Substitutions in a nanobody against a Bacillus DUF1653 domain-containing protein

Target, a DUF1653 domain-containing protein from Bacillus (possibly a single domain of it): MVTCTSIINRKNIVFGVIALPVTEFTGDFVDLRENLVAQDAHTPDGEAIREVRLYCYKGVVFIDREKPHVIYQAEVDYGTDKVWAREVDEFFGMQKLPSGELVKRFVMIETNK

Starting nanobody, numbered sequentially rather than by an antibody scheme: QVQLVETGGGSVQAGDSLTLSCAASERIFNADFMGWYRQVPGKEREPVAALFRDSGTTNYADSVEGRFTISRDNAKNTMYLRMSSLKPEDTAVYYCAAVEFDRLGQRTDYWGQGTQVTVSS

Predicted starting complex, target first:
């Protein structure tokens, strides 16, 4: 029995899973199990949102992409199975606001429990 | 109906090369991943190589890594297994396979009929 675990919380940015690219998979591919289908945060503008398969192997999540991805859930979707996949480098990277200011794309925030 | 067709098997000598082909319908060719398995009579079918649809990532069994190469030609809906430095222990029936998962995560496997590869010492 293979189980993947995700953590959903009130934080805007992470449900606690990093998916490794299938390039790092070294097990027997017959033992891969489906996990979730994620929405590809890198879908080009103007295209229907691409979906990407997540796999589970001995508690590790893999993604059919070439780079590691953060698997996260938007706050509006908490409690559902709708999740996003975003490359780790972009998730923790900077973005430019319309004002021209550079800010981190996501920041960790503390929540009151 | 058969939706996967292997060709290219045959008899060769140790050290030779062979290339197997697997032709698929367009729908099956776009499954989540495709691969090659092999079976020696009296043994379980074993994985040889896999090719993931989106990334193009390849994965190989330890016994064939460095000698076999899996690839695909999207224009022809055909997957290949190039086998080099063949050894007598590579003798088997080779099957191509495609694996798809539906939106509920249910797995369906599609298999070809198999092609014999025989490697003599």
């Amino acid at each position: 029995m293979v189980t993947c675990t995700s953590i959903i919380n009130r934080k805007n940015i992470v449900f606690g899973v990093i998916a490794l690219p299938v390039t790092e998979f070294t097990g027997d591919f017959v033992d891969l199990r489906e996990n979730l289908v994620a929405q590809d945060a890198h879908t080009p503008d103007g295209e229907a949102i691409r979906e990407v398969r997540l796999y589970c192997y001995k508690g590790v999540v893999f993604i059919d992409r070439e780079k590691p991805h953060v698997i996260y859930q938007a706050e509006v979707d908490y409690g559902t199975d709708k999740v996003w996949a975003r490359e780790v480098d972009e998730f923790f990277g900077m973005q430019k606001l319309p004002s021209g200011e550079l800010v981190k794309r996501f920041v960790m925030i503390e929540t009151n429990k | 109906q058969v939706q996967l067709v292997e060709t290219g098997g045959g008899s060769v000598q140790a050290g030779d090369s062979l290339t197997l082909s697997c032709a698929a319908s367009e729908r099956i060719f776009n499954a989540d991943f495709m691969g090659w398995y092999r079976q020696v009579p009296g043994k379980e079918r074993e994985p040889v190589a896999a090719l993931f649809r989106d990334s193009g990532t390849t994965n190989y069994a330890d016994s064939v890594e460095g000698r076999f190469t899996i690839s695909r030609d999207n224009a022809k809906n055909t997957m290949y297994l190039r086998m080099s430095s063949l050894k007598p222990e590579d003798t088997a029936v080779y099957y191509c396979a495609a694996v798809e998962f539906d939106r509920l995560g249910q797995r369906t496997d599609y298999w070809g009929q198999g092609t014999q590869v025989t490697v003599s010492s």

None of these binders was made or tested, so every structure and binding effect is a prediction.

1. The first variant changes the nanobody's aspartate 32 to arginine, aspartate 54 to isoleucine and arginine 103 to lysine. It is predicted to bind far more weakly than the template, the best design so far. No reliable complex emerges. The original residues form salt bridges with target Arg53, Arg65 and Glu51, respectively, and reversing the charge opposite Arg53 is one plausible cost.

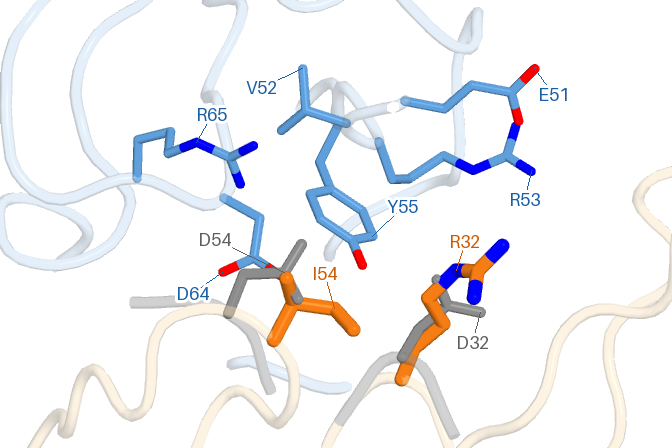
Aspartate 32 to arginine and aspartate 54 to isoleucine near target Arg53, Asp64 and Arg65, with old side chains gray, new ones orange and target residues blue. Throughout, dashed lines are the polar contacts of just the one model drawn; some don't hold up in repeat predictions, and the text doesn't count them.

2. Next come phenylalanine 52 to methionine, asparagine 59 to isoleucine and phenylalanine 101 to threonine. By the model's reckoning, this is a far weaker binder, with no dependable placement. In the template, Phe52 in CDR2 rests against target Val22, Leu32, Tyr55 and Asp64, and Phe101 in CDR3 against target Glu34, Arg53 and Tyr55. Both rings go, and isoleucine's side chain cannot reproduce Asn59's hydrogen bond to the target's Phe25 backbone.

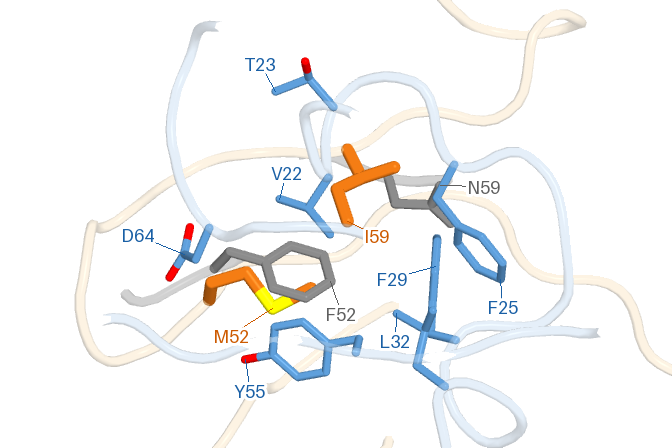
Phenylalanine 52 to methionine and asparagine 59 to isoleucine, with target Val22, Phe25, Leu32 and Tyr55.

3. Phenylalanine 52 to leucine, arginine 53 to glutamine and glycine 105 to serine together fall far below the template in predicted binding. The pose is uncertain. Binder Arg53 and Gly105 only graze the target, so suspicion falls on leucine, which is hydrophobic but lacks a broad, flat face.

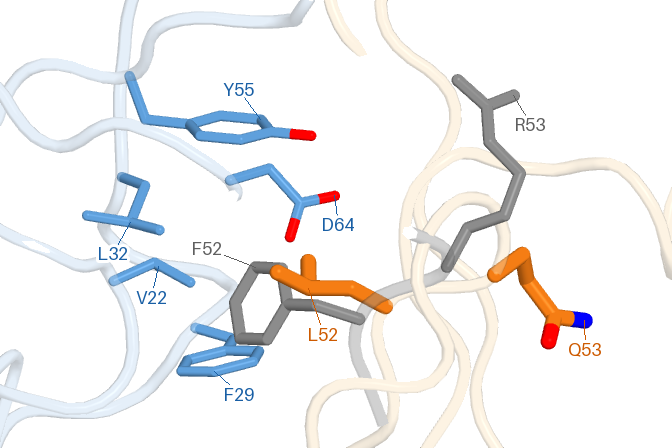
Phenylalanine 52 to leucine and arginine 53 to glutamine, with target Val22, Leu32, Tyr55 and Asp64.

4. Per the computation, serine 55 to threonine appears to boost binding. Threonine keeps serine's hydrogen bonds to target Asp64 and extends its packing from Asp64 and Arg65 to Glu66. A methyl group added without sacrificing the hydroxyl probably fits this loop better, even though binder Asn59 loses its backbone bond. This variant becomes the template.

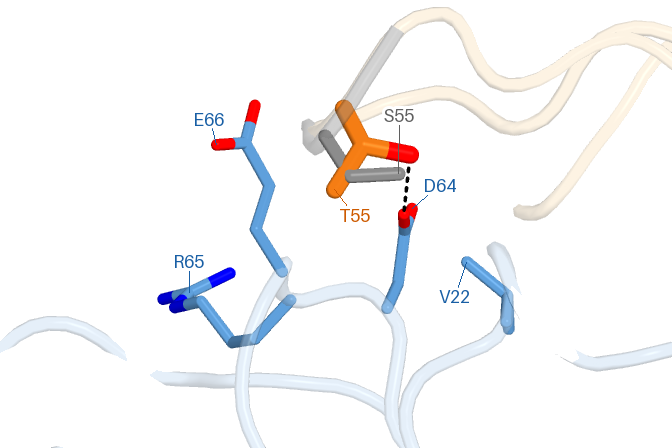
Serine 55 to threonine beside target Asp64, Arg65 and Glu66.

5. This variant combines aspartate 54 to glycine, threonine 57 to alanine and arginine 107 to glutamine. It is expected to bind far more weakly, and no clear pose is found. In the template, Asp54 pairs with target Arg65, Thr57 touches target Val22 and Thr23, and Arg107 hydrogen-bonds to the backbone of target Val30 and Leu32. These side chains all shrink together, so their effects cannot be separated.

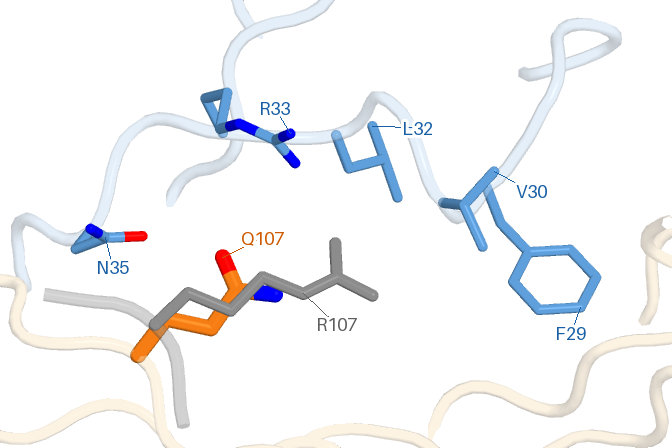
Arginine 107 to glutamine near target Val30, Leu32 and Arg33.

6. With glycine 35 to alanine, aspartate 54 to glycine and threonine 57 to alanine, the model finds a far stronger binder. Ala35 in CDR1 meets target Phe29, where glycine made no lasting contact, and framework Tyr37 gains hydrogen bonds to target Asp28 and the Phe29 and Val30 backbone. Gly54 gives up the salt bridge but keeps its backbone bond to target Asp64, without placing a negative charge beside it. Ala57 now touches target Glu66, while Thr55 loses its hydrogen bonds. The previous variant shared the changes at 54 and 57, which suggests that adding Ala35, retaining Arg107, or both make the difference. All three substitutions enter the template.

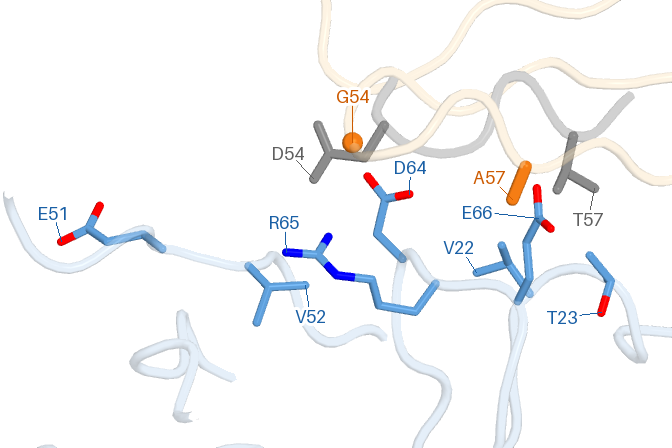
Aspartate 54 to glycine and threonine 57 to alanine, with target Val22, Thr23, Asp64, Arg65 and Glu66.

7. The set of alanine 35 to phenylalanine, phenylalanine 52 to tyrosine and glycine 54 to tryptophan is computed to underperform the template badly. It has no convincing pose. Each substitution adds bulk where the binder already meets the target, including at target Phe29 and Asp64, so crowding is a reasonable guess.

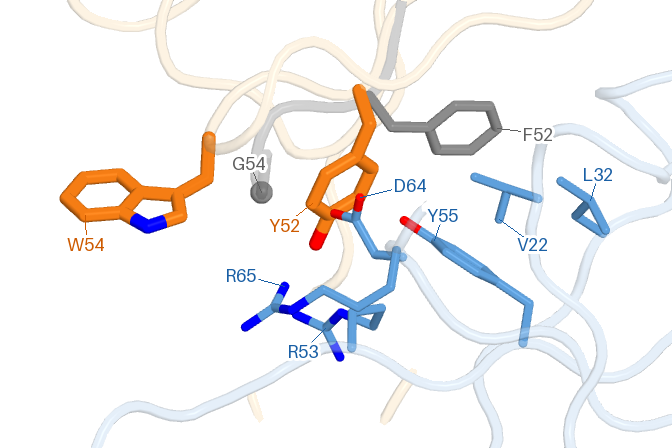
Phenylalanine 52 to tyrosine and glycine 54 to tryptophan, laid onto the template's pose near target Leu32, Tyr55 and Asp64.

8. Phenylalanine 33 to tyrosine, phenylalanine 52 to methionine and phenylalanine 101 to aspartate appear, in the prediction, to compromise binding severely. The model cannot settle on a complex. Phe33 normally lies against target Phe29, Leu32 and Tyr55, a greasy patch that may not welcome a hydroxyl. Aspartate at 101 would also replace a packed ring with a negative charge near target Glu34.

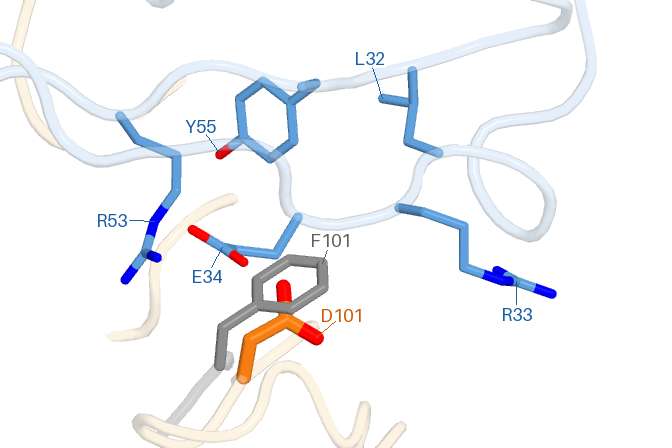
Phenylalanine 101 to aspartate, laid onto the template's pose near target Arg33, Glu34, Arg53 and Tyr55.

9. Now aspartate 32 changes to glutamate, phenylalanine 52 to methionine and threonine 55 to tryptophan. Predicted binding is far weaker, without a trustworthy pose. Glutamate keeps the charge facing target Arg53, but with a longer reach. Losing the Phe52 ring or forcing tryptophan against target Arg65 may matter more.

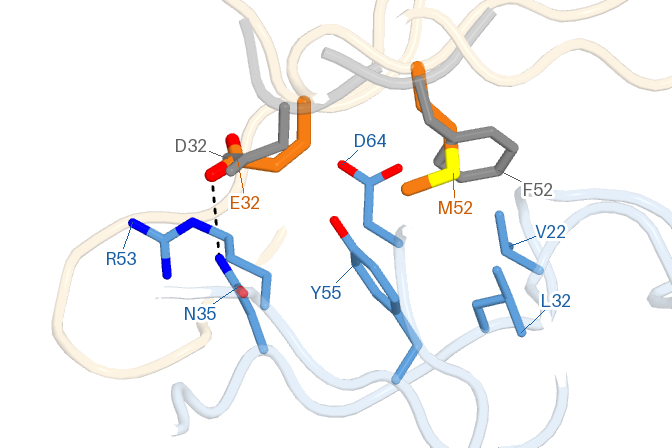
Phenylalanine 52 to methionine and aspartate 32 to glutamate, with target Leu32, Arg53 and Tyr55.

10. The variant with alanine 35 to glycine, phenylalanine 101 to tyrosine and arginine 107 to glutamine is modelled as a far weaker binder. Gly35 loses the contact with target Phe29. Tyr101 gains a hydrogen bond to the target's Leu32 backbone but leaves target Arg53. Gln107 bonds to target Arg33 and the Val30 backbone, giving up the backbone of Phe29 and Leu32. The new hydrogen bonds apparently do not repay what is lost.

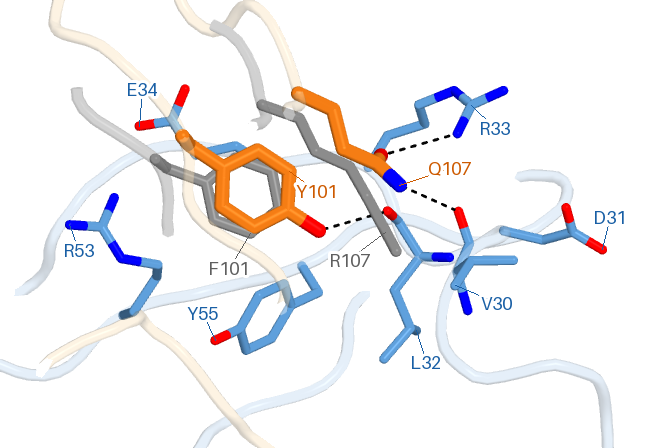
Phenylalanine 101 to tyrosine and arginine 107 to glutamine, with target Val30, Leu32, Arg33 and Arg53.

11. On its own, arginine 107 to glutamine roughly matches the template in predicted binding. Glutamine keeps only the backbone bond to target Val30, but it removes a positive charge near target Arg33, and these effects may cancel. The previous variant's drop therefore probably involves Gly35, Tyr101 or both. The template keeps Arg107.

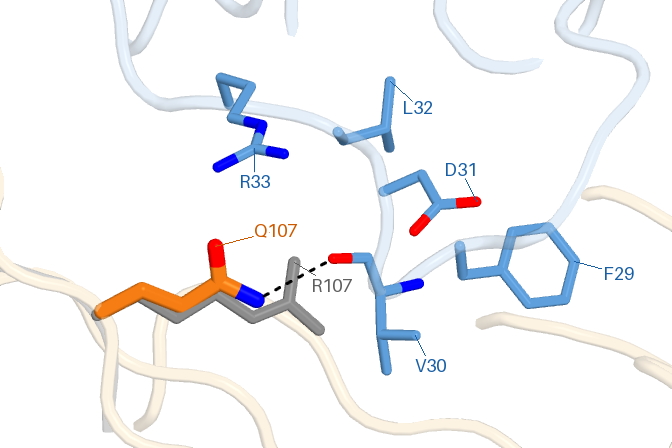
Arginine 107 to glutamine beside target Phe29, Val30, Leu32 and Arg33.

12. Per the model, phenylalanine 52 to tyrosine, asparagine 59 to lysine and phenylalanine 101 to isoleucine appear to weaken binding greatly. No firm placement emerges. The template's Asn59 bonds to the backbone of target Val22 and Phe25, and lysine cannot both donate and accept hydrogen bonds as that amide can. Altering both rings may compound the loss.

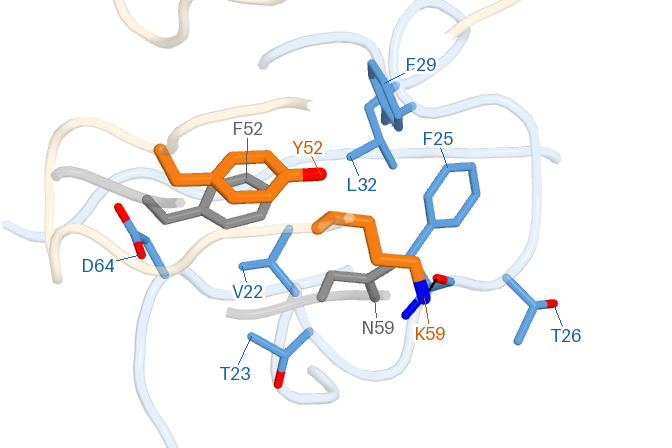
Phenylalanine 52 to tyrosine and asparagine 59 to lysine, with target Val22, Phe25, Phe29 and Leu32.

13. Here glycine 54 becomes methionine, threonine 55 becomes serine and asparagine 59 becomes aspartate. This binder is expected to bind far more weakly. Met54 adds packing against target Val52, Arg53 and Asp64, and Ser55 hydrogen-bonds to Asp64. Asp59, however, loses the target backbone bonds, and Tyr37 loses its bond to target Phe29. Aspartate has asparagine's shape but lacks its side-chain donor, which may outweigh the added contacts.

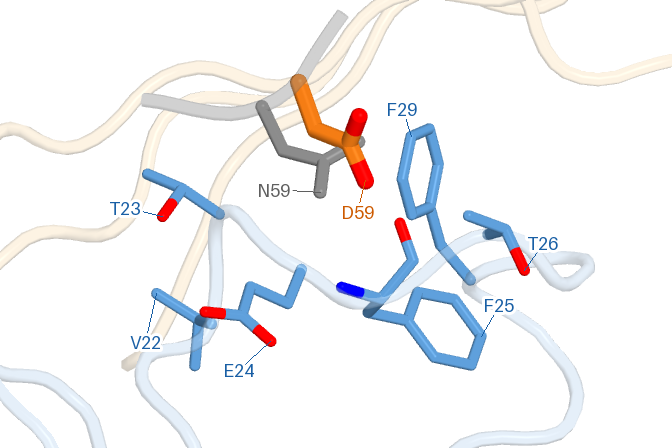
Asparagine 59 to aspartate near target Val22, Phe25 and Phe29.

14. By the model's reckoning, phenylalanine 33 to methionine, threonine 55 to serine and asparagine 59 to glutamine give a weaker binder. Met33 retains the ring's hydrophobic partners, and Ser55 again bonds to target Asp64. Gln59 merely brushes the target, while Tyr37 and Arg107 lose their bonds to the target's Phe29 backbone. An amide at 59 seems to need the right length too.

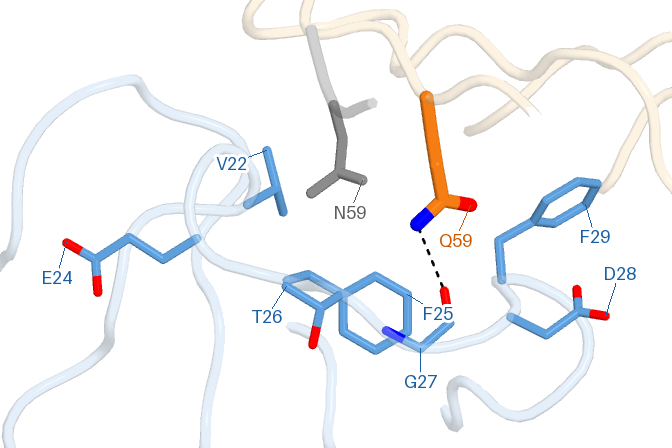
Asparagine 59 to glutamine near target Phe25, Thr26, Gly27 and Phe29.

15. The set of isoleucine 28 to threonine, threonine 55 to lysine and glycine 105 to serine is predicted to outperform the template. The contacts do not explain why. Position 28 still has no lasting target contact, and 105 still only skims target Glu34. Lys55 packs against target Arg65 as threonine did, while bringing a positive charge near Arg65 and Arg50. All three substitutions are carried forward.

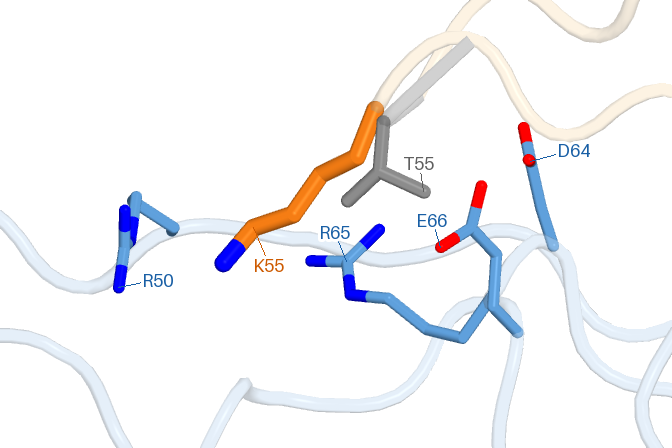
Threonine 55 to lysine among target Arg50, Asp64, Arg65 and Glu66.

16. In the prediction, lysine 55 to arginine, asparagine 59 to lysine and arginine 107 to leucine appear to undermine binding sharply. The complex is poorly defined. Asn59 had bonded to the backbone of target Val22, Thr23 and Phe25, and Arg107 to that of Val30 and Leu32. Leucine's side chain cannot hydrogen-bond, and lysine may be too long, so both anchors are probably lost.

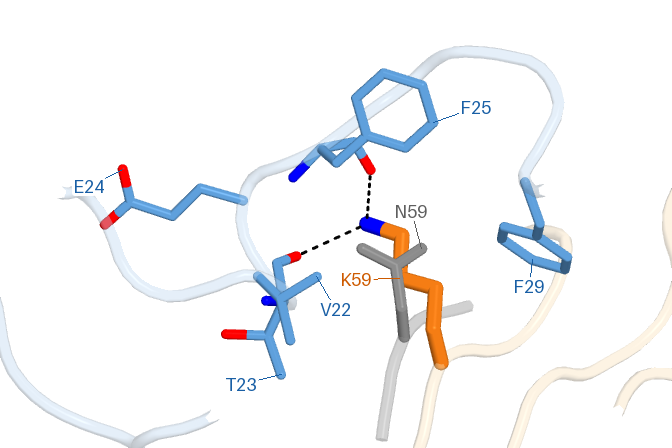
Asparagine 59 to lysine near target Val22, Thr23, Phe25 and Phe29.

17. This variant carries phenylalanine 33 to tyrosine, phenylalanine 52 to isoleucine and phenylalanine 101 to histidine. It is computed to bind far more weakly, with no credible pose. All three original rings touch target Tyr55, so making them more polar or less flat probably disrupts a shared hydrophobic cluster.

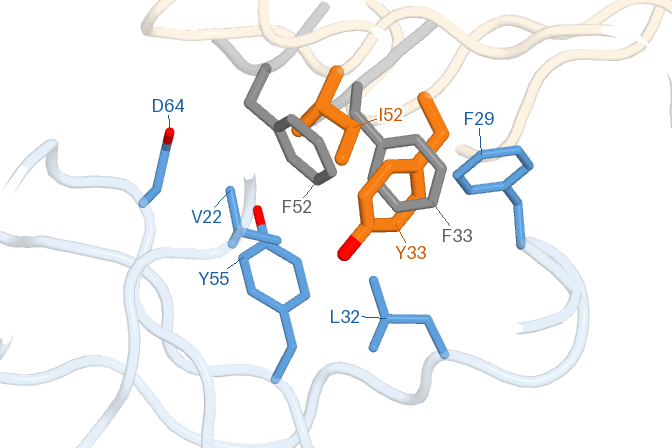
Phenylalanine 33 to tyrosine and phenylalanine 52 to isoleucine, with target Phe29, Leu32 and Tyr55.

18. With aspartate 32 to proline, arginine 53 to glycine and arginine 103 to methionine, the model gives a far weaker binder. Pro32 touches target Arg53 but cannot form the salt bridge, and Phe101 loses contact with that arginine. Gly53 removes a nearby positive charge, and position 103 has no lasting contact either way. The lost bridge is a likely cost, though proline and glycine may also alter their loops.

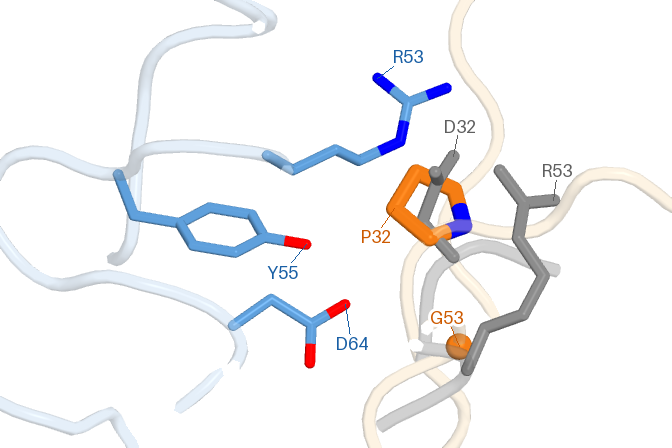
Aspartate 32 to proline and arginine 53 to glycine, with target Arg53, Tyr55 and Asp64.

19. Alanine 50 to methionine, glycine 56 to histidine and alanine 57 to histidine together trail the template by a wide margin in predicted binding. No reliable complex forms. Ala50 sits against target Phe29, and Gly56 and Ala57 lightly touch target Glu66, so larger side chains may not fit.

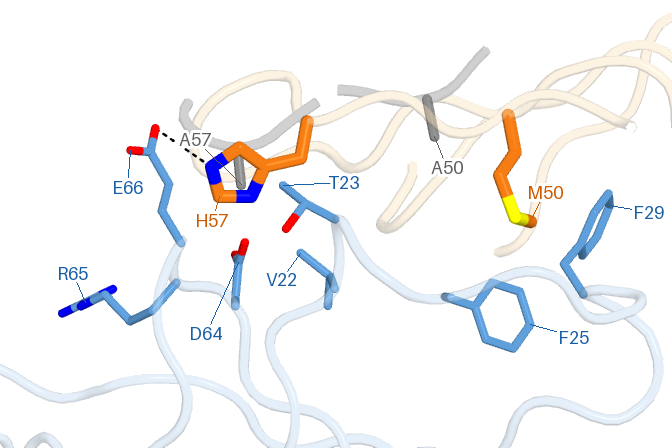
Alanine 57 to histidine and alanine 50 to methionine, with target Val22, Phe29 and Glu66.

The best design is variant 15, predicted to bind far more strongly than the starting nanobody. Its substituted positions are Thr28, Ala35, Gly54, Lys55, Ala57 and Ser105.

Final sequence: QVQLVETGGGSVQAGDSLTLSCAASERTFNADFMAWYRQVPGKEREPVAALFRGKGATNYADSVEGRFTISRDNAKNTMYLRMSSLKPEDTAVYYCAAVEFDRLSQRTDYWGQGTQVTVSS

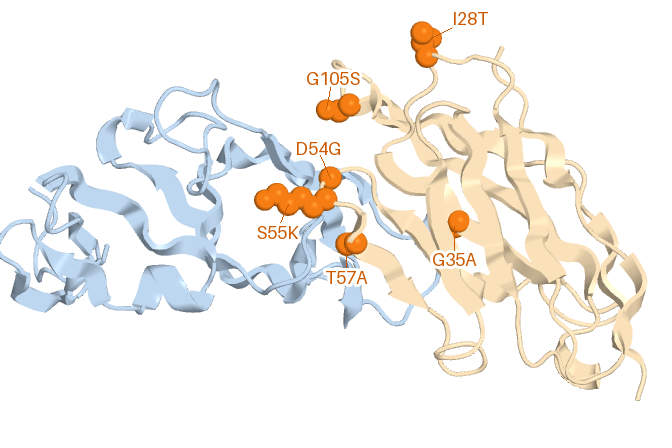
The final complex, with the target pale blue, the binder pale orange and side chains that differ from the start as orange spheres.

The predictions favor a binder that covers the target's hydrophobic patch of Val22, Phe29, Leu32 and Tyr55 with phenylalanines at 33 and 52, with Phe101 alongside at target Glu34, Arg53 and Tyr55. Small alanines at 35 and 50 suit target Phe29. Around this core, they favor binder Asn59 and Tyr37 bonding to the target backbone and Asp32 pairing with target Arg53. Position 107 accepts arginine or glutamine, both hydrogen-bond donors. Facing the target's Asp64 to Glu66 loop, the best design has small residues at 54, 56 and 57 and lysine at 55.

The predictions argue against replacing the three phenylalanines, changing the length or charge of Asn59, losing the Asp32 salt bridge, or adding bulk at the small positions. These warnings come from combined substitutions, so each is an inference about the individual position.